# Nanobody substitutions at a helical face of an ABM domain protein

Target, an ABM domain-containing protein from the Rhizobium/Agrobacterium group: MSITVVVSIKGTSVEKIREVATARPDLSEALGTLLKKHGVISHKRYHNGDDILDIDEWESEEGFQNFLTEARPLIDELARLRGSETPTDKVWFPL

Starting nanobody (VHH): QVQLVESGGGLVQPGGSLRLSCAASGFTDDIKFMAWFRQAPGKEREGVSWLNSILNEETYVDSVKDRFTISRHNANNTVYLQMNMLKPEDTAIYYCAARDVRRPRGSLNDYDYWGQGTQVTVSS

This is the structural model for those sequences.
């Protein structure tokens, strides 16, 4: 069953994300590889100045949880490089 | 099989603009990393812009930052490079490249599929 995951990343901006992506494209690509491996359907990113909101669609909750387990070090390193808080996730199920 | 065909190159004056297109065919759902490269006469091929289609992240080499924009149009499976404020040093053959998301990269230039290139000439 597909799910929606809402990701909140506080304390970062579009400029910081772009800066890190430019300096460490290997980390961004590794994250993309893991997303695809575990069944991400779509990834949409929004900002409000100082915070980032991702709305992600996944093929299954199991895929999402497996992604989190495998990607934890990478997510933490990206947050450290951005100077942002660790992302928080909220899972939503279709009605 | 995967094929990439560039178009939109040409002759332009300094300060002008060009839009390069890279028409992709035979793509599987796993071809998610795209890039534009260029090679000027007598120089090594260099990366210009990279697109991570999963994260929707674009990056650029410093010399083209704020002048060039990479994008992808999913409906026609085409990658674009919008080039503004062109300079003589942008003169090169421009290549579109694509990589399977499942392969670990060896370097930023490690791409699986390449087009034949399109000439961009910026002349005074």
């Amino acid at each position: 069953m597909s799910i929606t995951v809402v990701v909140s990343i506080k304390g970062t901006s579009v400029e910081k994300i772009r800066e890190v992506a430019t300096a460490r494209p290997d980390l961004s690509e590794a994250l993309g590889t893991l997303l695809k491996k575990h069944g991400v359907i779509s990834h949409k990113r929004y900002h409000n100045g100082d915070d980032i909101l991702d709305i992600d669609e996944w093929e299954s909750e199991e895929g999402f949880q497996n992604f989190l387990t495998e990607a934890r070090p990478l997510i933490d390193e990206l947050a450290r490089l951005r100077g942002s808080e660790t992302p928080t996730d909220k899972v939503w199920f279709p009605l | 099989q995967v094929q990439l065909v560039e178009s939109g190159g040409g002759l332009v004056q300094p300060g002008g603009s060009l839009r390069l297109s890279c028409a992709a065919s035979g793509f599987t759902d796993d071809i998610k990393f795209m890039a534009w490269f260029r090679q000027a006469p007598g120089k090594e091929r260099e990366g210009v812009s990279w697109l991570n289609s999963i994260l929707n992240e674009e990056t650029y080499v410093d010399s083209v930052k704020d002048r060039f924009t990479i994008s992808r149009h999913n409906a026609n499976n085409t990658v674009y490079l919008q080039m503004n404020m062109l300079k003589p040093e942008d003169t090169a053959i421009y290549y579109c490249a694509a990589r399977d998301v499942r392969r670990p990269r060896g370097s930023l230039n490690d791409y699986d599929y390449w087009g034949q290139g399109t000439q961009v000439t910026v002349s005074s």

The site is mainly helical. The nanobody's CDR2 loop covers target Ala21, Thr22, Ser28, Leu31, Gly32 and Leu35 and reaches His43 on a strand, while CDR1 and CDR3 form salt bridges with target Lys36 and Glu29, respectively. Residues are numbered sequentially along each chain, without an antibody numbering scheme.

All structures and outcomes here are computational predictions, and binding has not been measured. Each step alters the baseline, meaning the best design so far, and is compared with it.

## 1. Binder positions 29 and 54

Asp29→Glu/Ile54→Trp is expected to reduce affinity sharply, and the starting design remains the baseline. Binder Asp29 pairs with target Lys36, and Ile54 lies against target Gly32, Leu35 and Lys36, but the variant has no reliable binding pose. Glutamate keeps the charge, so the bulky tryptophan is the likelier cause, although the two are not tested separately.

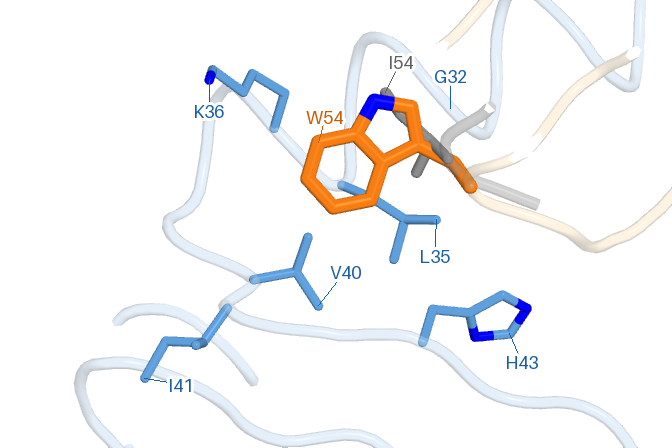
Ile54→Trp near target Gly32, Leu35 and Lys36, with the old side chain gray, the new one orange and target residues blue. Only one of the repeated predictions is pictured each time, with dashes for its possible hydrogen bonds; the text counts only contacts that most of the models share.

## 2. Binder positions 30 and 54

Asp30→Asn/Ile54→Gly also brings a large expected reduction in affinity and is discarded. The model again cannot place the binder with confidence. Asparagine removes the charge that binder Asp30 offers target Lys36, while glycine removes the side chain covering target Gly32 and Leu35. Either loss could matter.

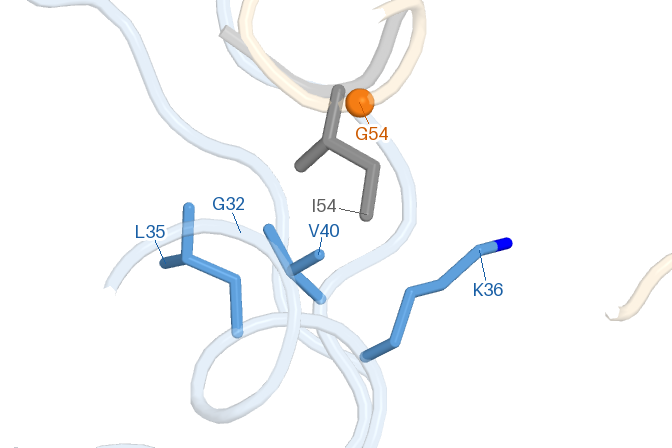
Ile54→Gly beside target Gly32, Leu35 and Lys36.

## 3. Binder positions 32 and 57

Lys32→Gly/Glu57→Leu is expected to enhance affinity and becomes the baseline. In CDR2, Glu57 gives up a hydrogen bond to target Ser28 and a salt bridge with target Arg45, and leucine settles against target Ile17 and Ala21. Neighboring binder Glu58 gains a salt bridge with target Arg18, while binder Asp29 and Asp30 lose theirs with target Lys36.

Covering nonpolar surface may be worth more here than these charge pairs, which must compete with water. Binder position 32 makes no lasting contact in either form, but glycine could contribute through the shape of CDR1.

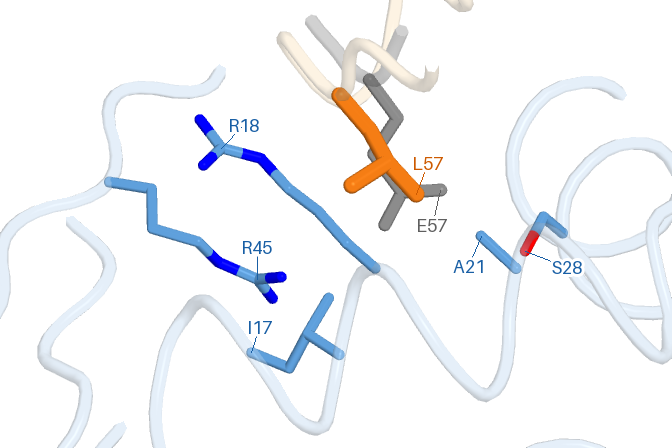
Glu57→Leu among target Ile17, Ala21, Ser28 and Arg45.

## 4. Binder positions 54 and 105

With Ile54→Asn/Arg105→His, expected affinity falls steeply, so the baseline stands. No dependable pose remains. Asparagine resembles isoleucine in size but would bring a polar amide to target Gly32 and Leu35. In CDR3, Arg105, whose backbone hydrogen-bonds to target Glu29, becomes a shorter and mostly uncharged residue. Both substitutions plausibly contribute.

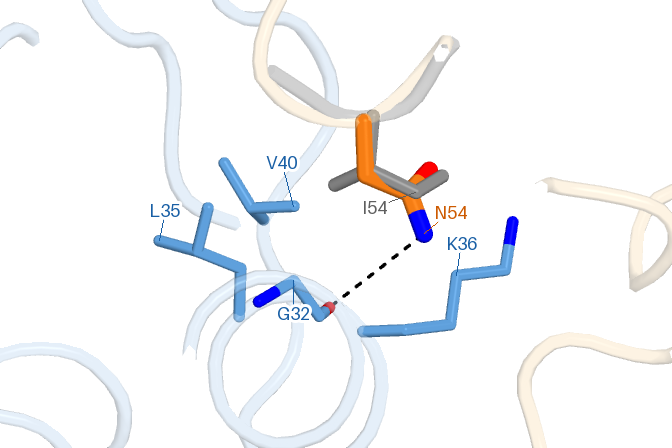
Ile54→Asn next to target Gly32, Leu35 and Lys36.

## 5. Binder positions 56 and 105

Asn56→Gly/Arg105→Met is expected to reduce affinity and is not retained. Glycine loses the hydrogen bond from binder Asn56 to the backbone of target His43. Met105 touches target Asp26 but lacks the earlier backbone bond to target Glu29, and binder Leu57 leaves target Ile17. New packing elsewhere apparently does not compensate.

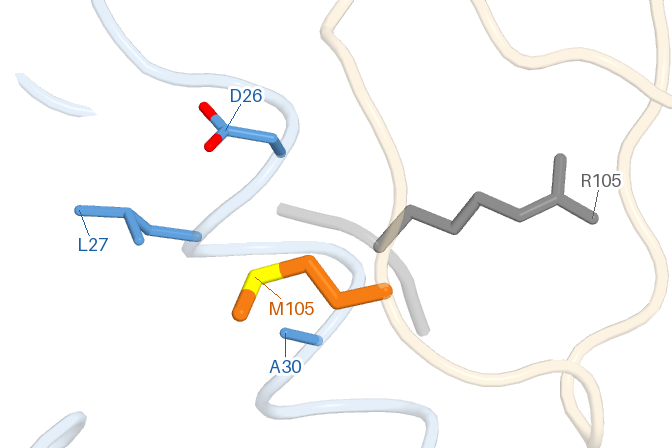
Arg105→Met near target Asp26, Leu27 and Ala30, with the old binder superimposed on the new pose.

## 6. Binder positions 58 and 99

Glu58→Gln/Arg99→Lys leaves expected affinity essentially unchanged, and the baseline is kept. Gln58 replaces the salt bridge to target Arg18 with a hydrogen bond and keeps its backbone bond to that residue. In CDR3, Lys99 preserves the salt bridge with target Glu29. These conservative exchanges seem tolerated, even though binder Asn56 and Leu57 lose contact with target His43 and Ile17, respectively.

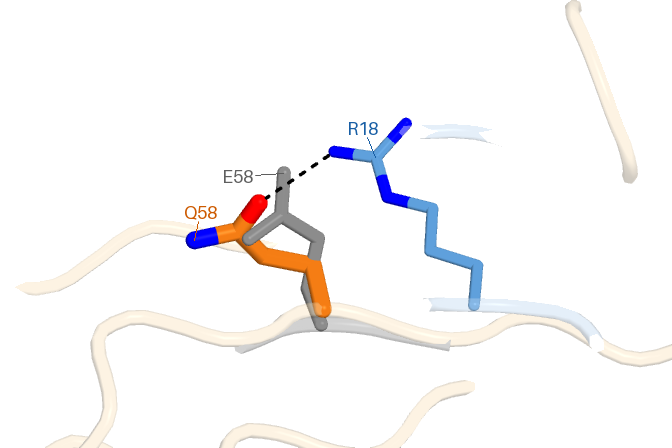
Glu58→Gln facing target Arg18.

## 7. Binder positions 54 and 108

An enhancement of affinity is expected from Ile54→Val/Leu108→Arg, and both substitutions enter the baseline. Valine, one carbon smaller but still branched and nonpolar, keeps the packing against target Gly32 and Leu35. In CDR3, Arg108 rests on target Pro25 as leucine does. The contacts stay the same, so they neither explain the gain nor show which substitution supplies it.

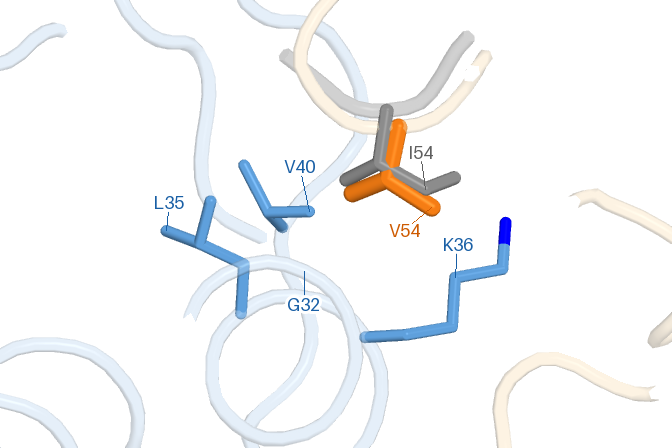
Ile54→Val beside target Gly32, Leu35 and Lys36.

## 8. Binder positions 59, 99 and 111

Thr59→Ser/Arg99→Asn/Tyr111→Ala is expected to enhance affinity further and is carried forward. Thr59 only grazes target Arg18, Ala21 and Thr22, whereas serine sits against the latter two. Asn99 gives up the salt bridge with target Glu29, and binder position 111 has no persistent contact before or after.

Elsewhere, binder Phe33 reaches target Gly32, binder Trp50 meets target Pro25, and the backbone of framework Tyr60 hydrogen-bonds to target Thr22. Removing a methyl group at position 59 may let the binder sit closer, but the gain belongs to the three substitutions together.

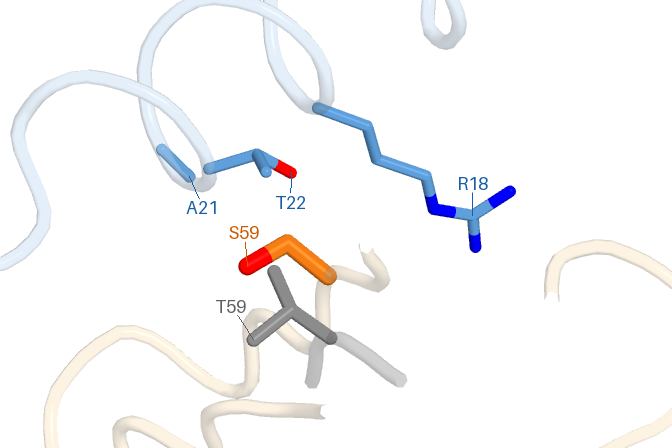
Thr59→Ser near target Arg18, Ala21 and Thr22.

## 9. Binder positions 33 and 59

For Phe33→Tyr/Ser59→Phe, a reduction in affinity is expected, and the baseline holds. In CDR1, Tyr33 adds hydrogen bonds to target Glu29 and Thr33 but loses the packing on target Gly32. Phe59 spreads across target Arg18, Ala21, Thr22 and Pro25, while binder Leu57 leaves target Ala21. The large ring may crowd its neighbor, offsetting the added contacts.

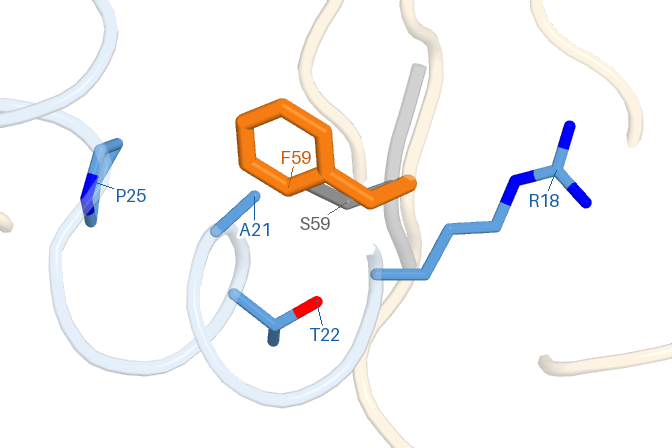
Ser59→Phe with target Arg18, Ala21, Thr22 and Pro25.

## 10. Binder positions 55 and 105

Leu55→Met/Arg105→Tyr is expected to reduce affinity greatly and is dropped. In CDR2, Leu55 spans target Ser28, Leu31 and His43, whereas methionine touches Leu31 and Gly32. By this stage binder Arg105 lies over target Pro25, Asp26 and Glu29, holding Glu29 with both a salt bridge and a backbone hydrogen bond. Neutral tyrosine reaches only target Ala30, and binder Pro104 also loses packing, suggesting that arginine secures this part of CDR3.

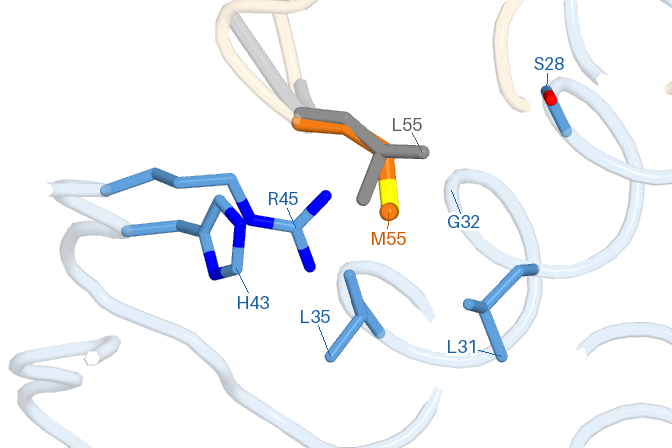
Leu55→Met among target Ser28, Leu31, Gly32 and His43.

## 11. Binder positions 102 and 107

No appreciable change in affinity is expected from Arg102→Gln/Ser107→Asp, which is not adopted. These CDR3 positions only brush target Thr33 and Asp26, respectively, both before and after. Their place at the edge of the interface probably explains why the shift toward negative charge matters so little.

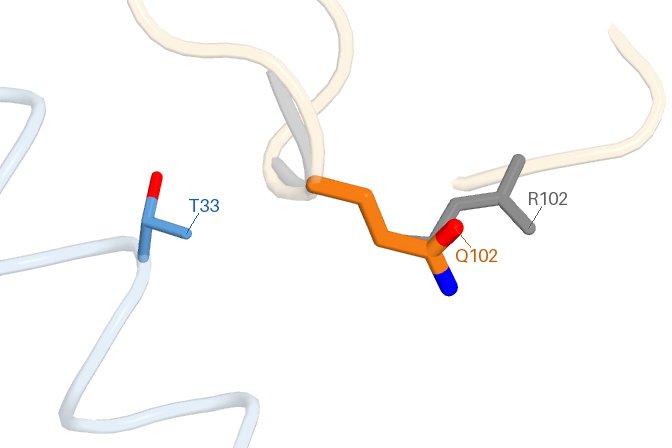
Arg102→Gln near target Thr33.

## 12. Binder positions 54 and 107

Val54→Ser/Ser107→Tyr carries a severe expected loss of affinity, so the baseline is unchanged. The model finds no convincing pose. Serine puts a small polar group where valine covers target Gly32, Leu35 and Lys36. Since position 107 has little contact and accepts aspartate in step 11, position 54 is the stronger suspect, though tyrosine's bulk could also interfere.

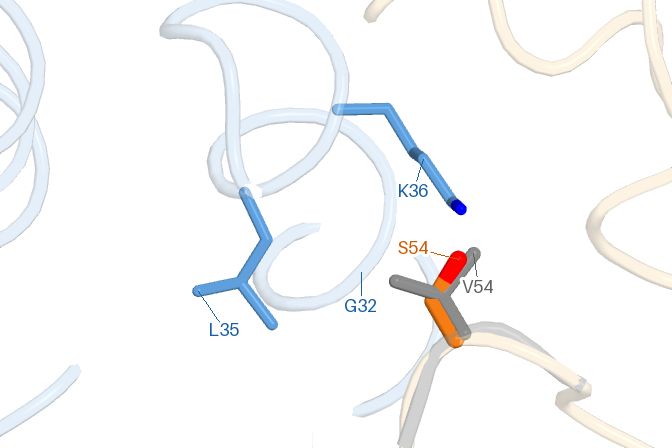
Val54→Ser beside target Gly32, Leu35 and Lys36.

## 13. Binder positions 55 and 108

Leu55→Met/Arg108→Ser is expected to reduce affinity and is set aside. As in step 10, Met55 loses target Ser28 and His43, hinting that branched leucine fits this space better. Binder Arg108 hydrogen-bonds to the backbone of target Thr22 and lies against target Ala23 and Pro25. The shorter serine bonds to the Ala23 backbone instead and packs only against Pro25.

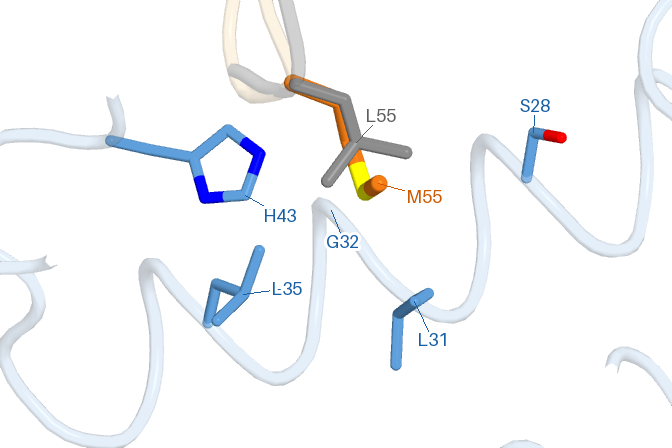
Leu55→Met near target Ser28, Leu31, Leu35 and His43.

## 14. Binder positions 54 and 57

Expected affinity declines with Val54→Glu/Leu57→Met, and neither substitution is kept. Met57 preserves leucine's contacts with target Ile17 and Ala21. Glu54 retains target Gly32 but loses Leu35 and Lys36, with no salt bridge to the lysine, and binder Leu55 parts from target His43. This pattern points to a poor match between the carboxylate and a nonpolar patch.

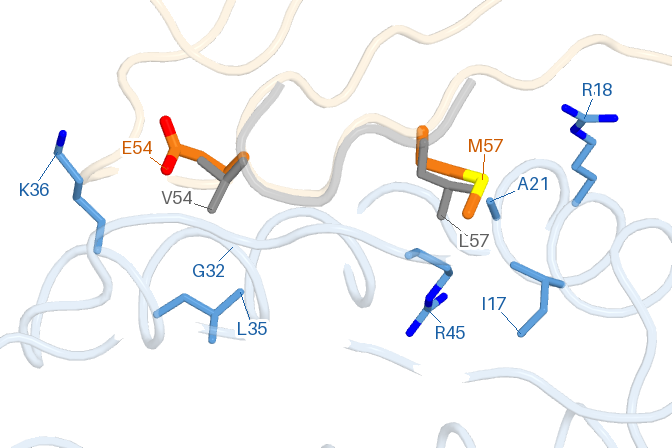
Val54→Glu/Leu57→Met with target Ile17, Ala21, Gly32, Leu35 and Lys36.

## 15. Binder positions 33 and 106

Phe33→Leu/Gly106→Ser is expected to reduce affinity substantially and is not taken forward. Leu33 keeps target Glu29 but no longer covers target Gly32. Position 106 remains at the fringe of target Asp26, yet adjacent binder Arg105 loses its packing on target Pro25 and Asp26, and binder Asn56 loses its bond to target His43. The flat ring may suit the helix surface, and glycine may permit a CDR3 conformation that serine disfavors.

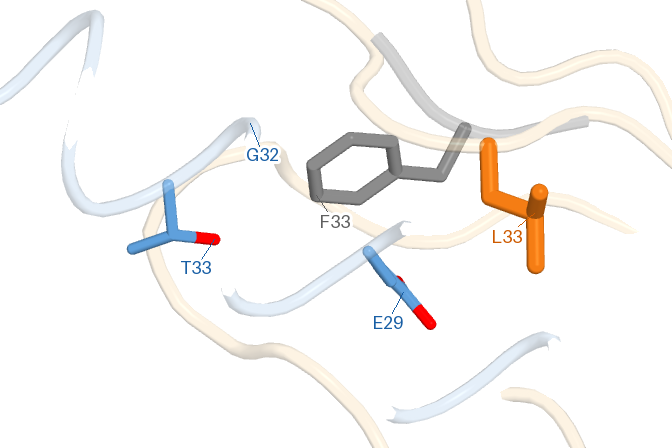
Phe33→Leu facing target Glu29, Gly32 and Thr33.

## 16. Binder positions 57 and 105

Leu57→Glu/Arg105→His lowers expected affinity, leaving the baseline in place. The restored Glu57 regains its hydrogen bond to target Ser28 and keeps Ala21, but loses Ile17. His105 makes only glancing contact with target Asp26 and Glu29. Binder Asn99 gains a hydrogen bond to target Glu29, which apparently cannot replace the lost packing and salt bridge.

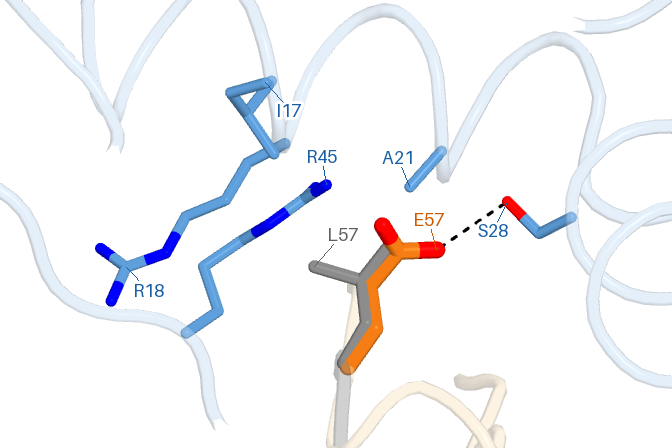
Leu57→Glu among target Ile17, Ala21, Ser28 and Arg45.

## 17. Binder positions 57, 59 and 104

A large reduction in affinity is expected for Leu57→Gln/Ser59→Asp/Pro104→Leu, which is discarded. The variant cannot be positioned reliably. It would bring an amide to target Ile17 and Ala21 and a charge to target Ala21 and Thr22. It also removes the rigid CDR3 proline that rests on target Glu29, Ala30 and Thr33. Any of these could be responsible.

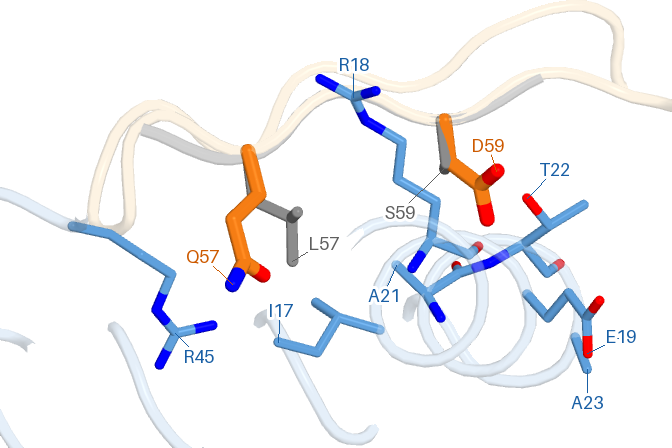
Leu57→Gln/Ser59→Asp near target Ile17, Arg18, Ala21 and Thr22, with the variant superimposed on the earlier design's pose.

## 18. Binder positions 32, 59 and 104

Gly32→Leu/Ser59→Thr/Pro104→Val is expected to reduce affinity, and the baseline stays. Binder Leu32 gains contact with target Lys36, and Thr59 keeps target Ala21 and Thr22. Val104, however, retains only target Ala30 of proline's three partners. The binder also loses the Leu57 contact with target Ile17 and the Glu58 salt bridge with target Arg18, which suggests a less favorable seating overall.

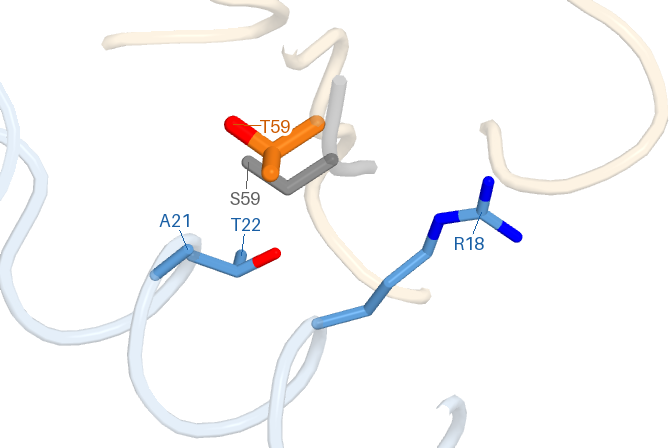
Ser59→Thr beside target Arg18, Ala21 and Thr22.

## 19. Binder positions 59 and 105

With Ser59→Lys/Arg105→Lys, affinity is expected to drop sharply, and the pair is not retained. Lys59 loses target Ala21 and only skims Thr22. Lys105 keeps the backbone hydrogen bond to target Glu29 but loses the salt bridge and the packing along target Pro25, Asp26 and Glu29. Charge alone seems unable to replace arginine's broad guanidinium group, although the long side chain at position 59 may share the blame.

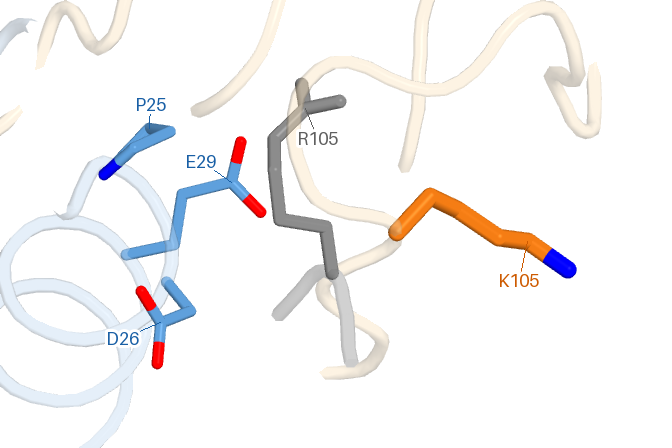
Arg105→Lys near target Pro25, Asp26 and Glu29.

## The resulting design

The best design is the baseline set in step 8, carrying Lys32→Gly/Ile54→Val/Glu57→Leu/Thr59→Ser/Arg99→Asn/Leu108→Arg/Tyr111→Ala. Its interface is predicted with confidence, and its expected affinity is far above that of the starting nanobody.

Final sequence: QVQLVESGGGLVQPGGSLRLSCAASGFTDDIGFMAWFRQAPGKEREGVSWLNSVLNLESYVDSVKDRFTISRHNANNTVYLQMNMLKPEDTAIYYCAANDVRRPRGSRNDADYWGQGTQVTVSS

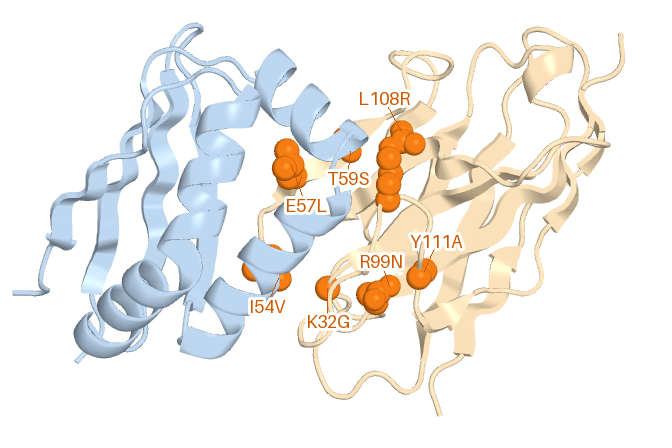
The final complex, with the target pale blue, the binder pale orange and side chains that differ from the start shown as orange spheres.

## What this target wants from a binder

Because substitutions are made in groups, each preference is an inference. In CDR2, the predictions favor compact nonpolar side chains: valine or isoleucine at 54 over target Gly32 and Leu35, leucine at 55 between target Ser28, Leu31 and His43, and leucine at 57 against target Ile17 and Ala21. Small serine suits position 59, beside target Ala21 and Thr22. Binder Asn52 and Asn56 add hydrogen bonds to the target backbone, and glutamate or glutamine at 58 can engage target Arg18.

In CDR3, the predictions favor arginine at 105, spanning target Pro25, Asp26 and Glu29, as every variant that replaces it fares worse. They also favor keeping the flanking Pro104 and Gly106, Arg108 over target Pro25, and Phe33 in CDR1 against target Glu29 and Gly32. Binder positions 102 and 107 appear more permissive, and the starting salt bridges to target Lys36 and Arg45 seem dispensable.

The predictions disfavor glycine, tryptophan or polar residues at binder position 54, methionine at 55, polar residues at 57, and bulky or charged residues at 59.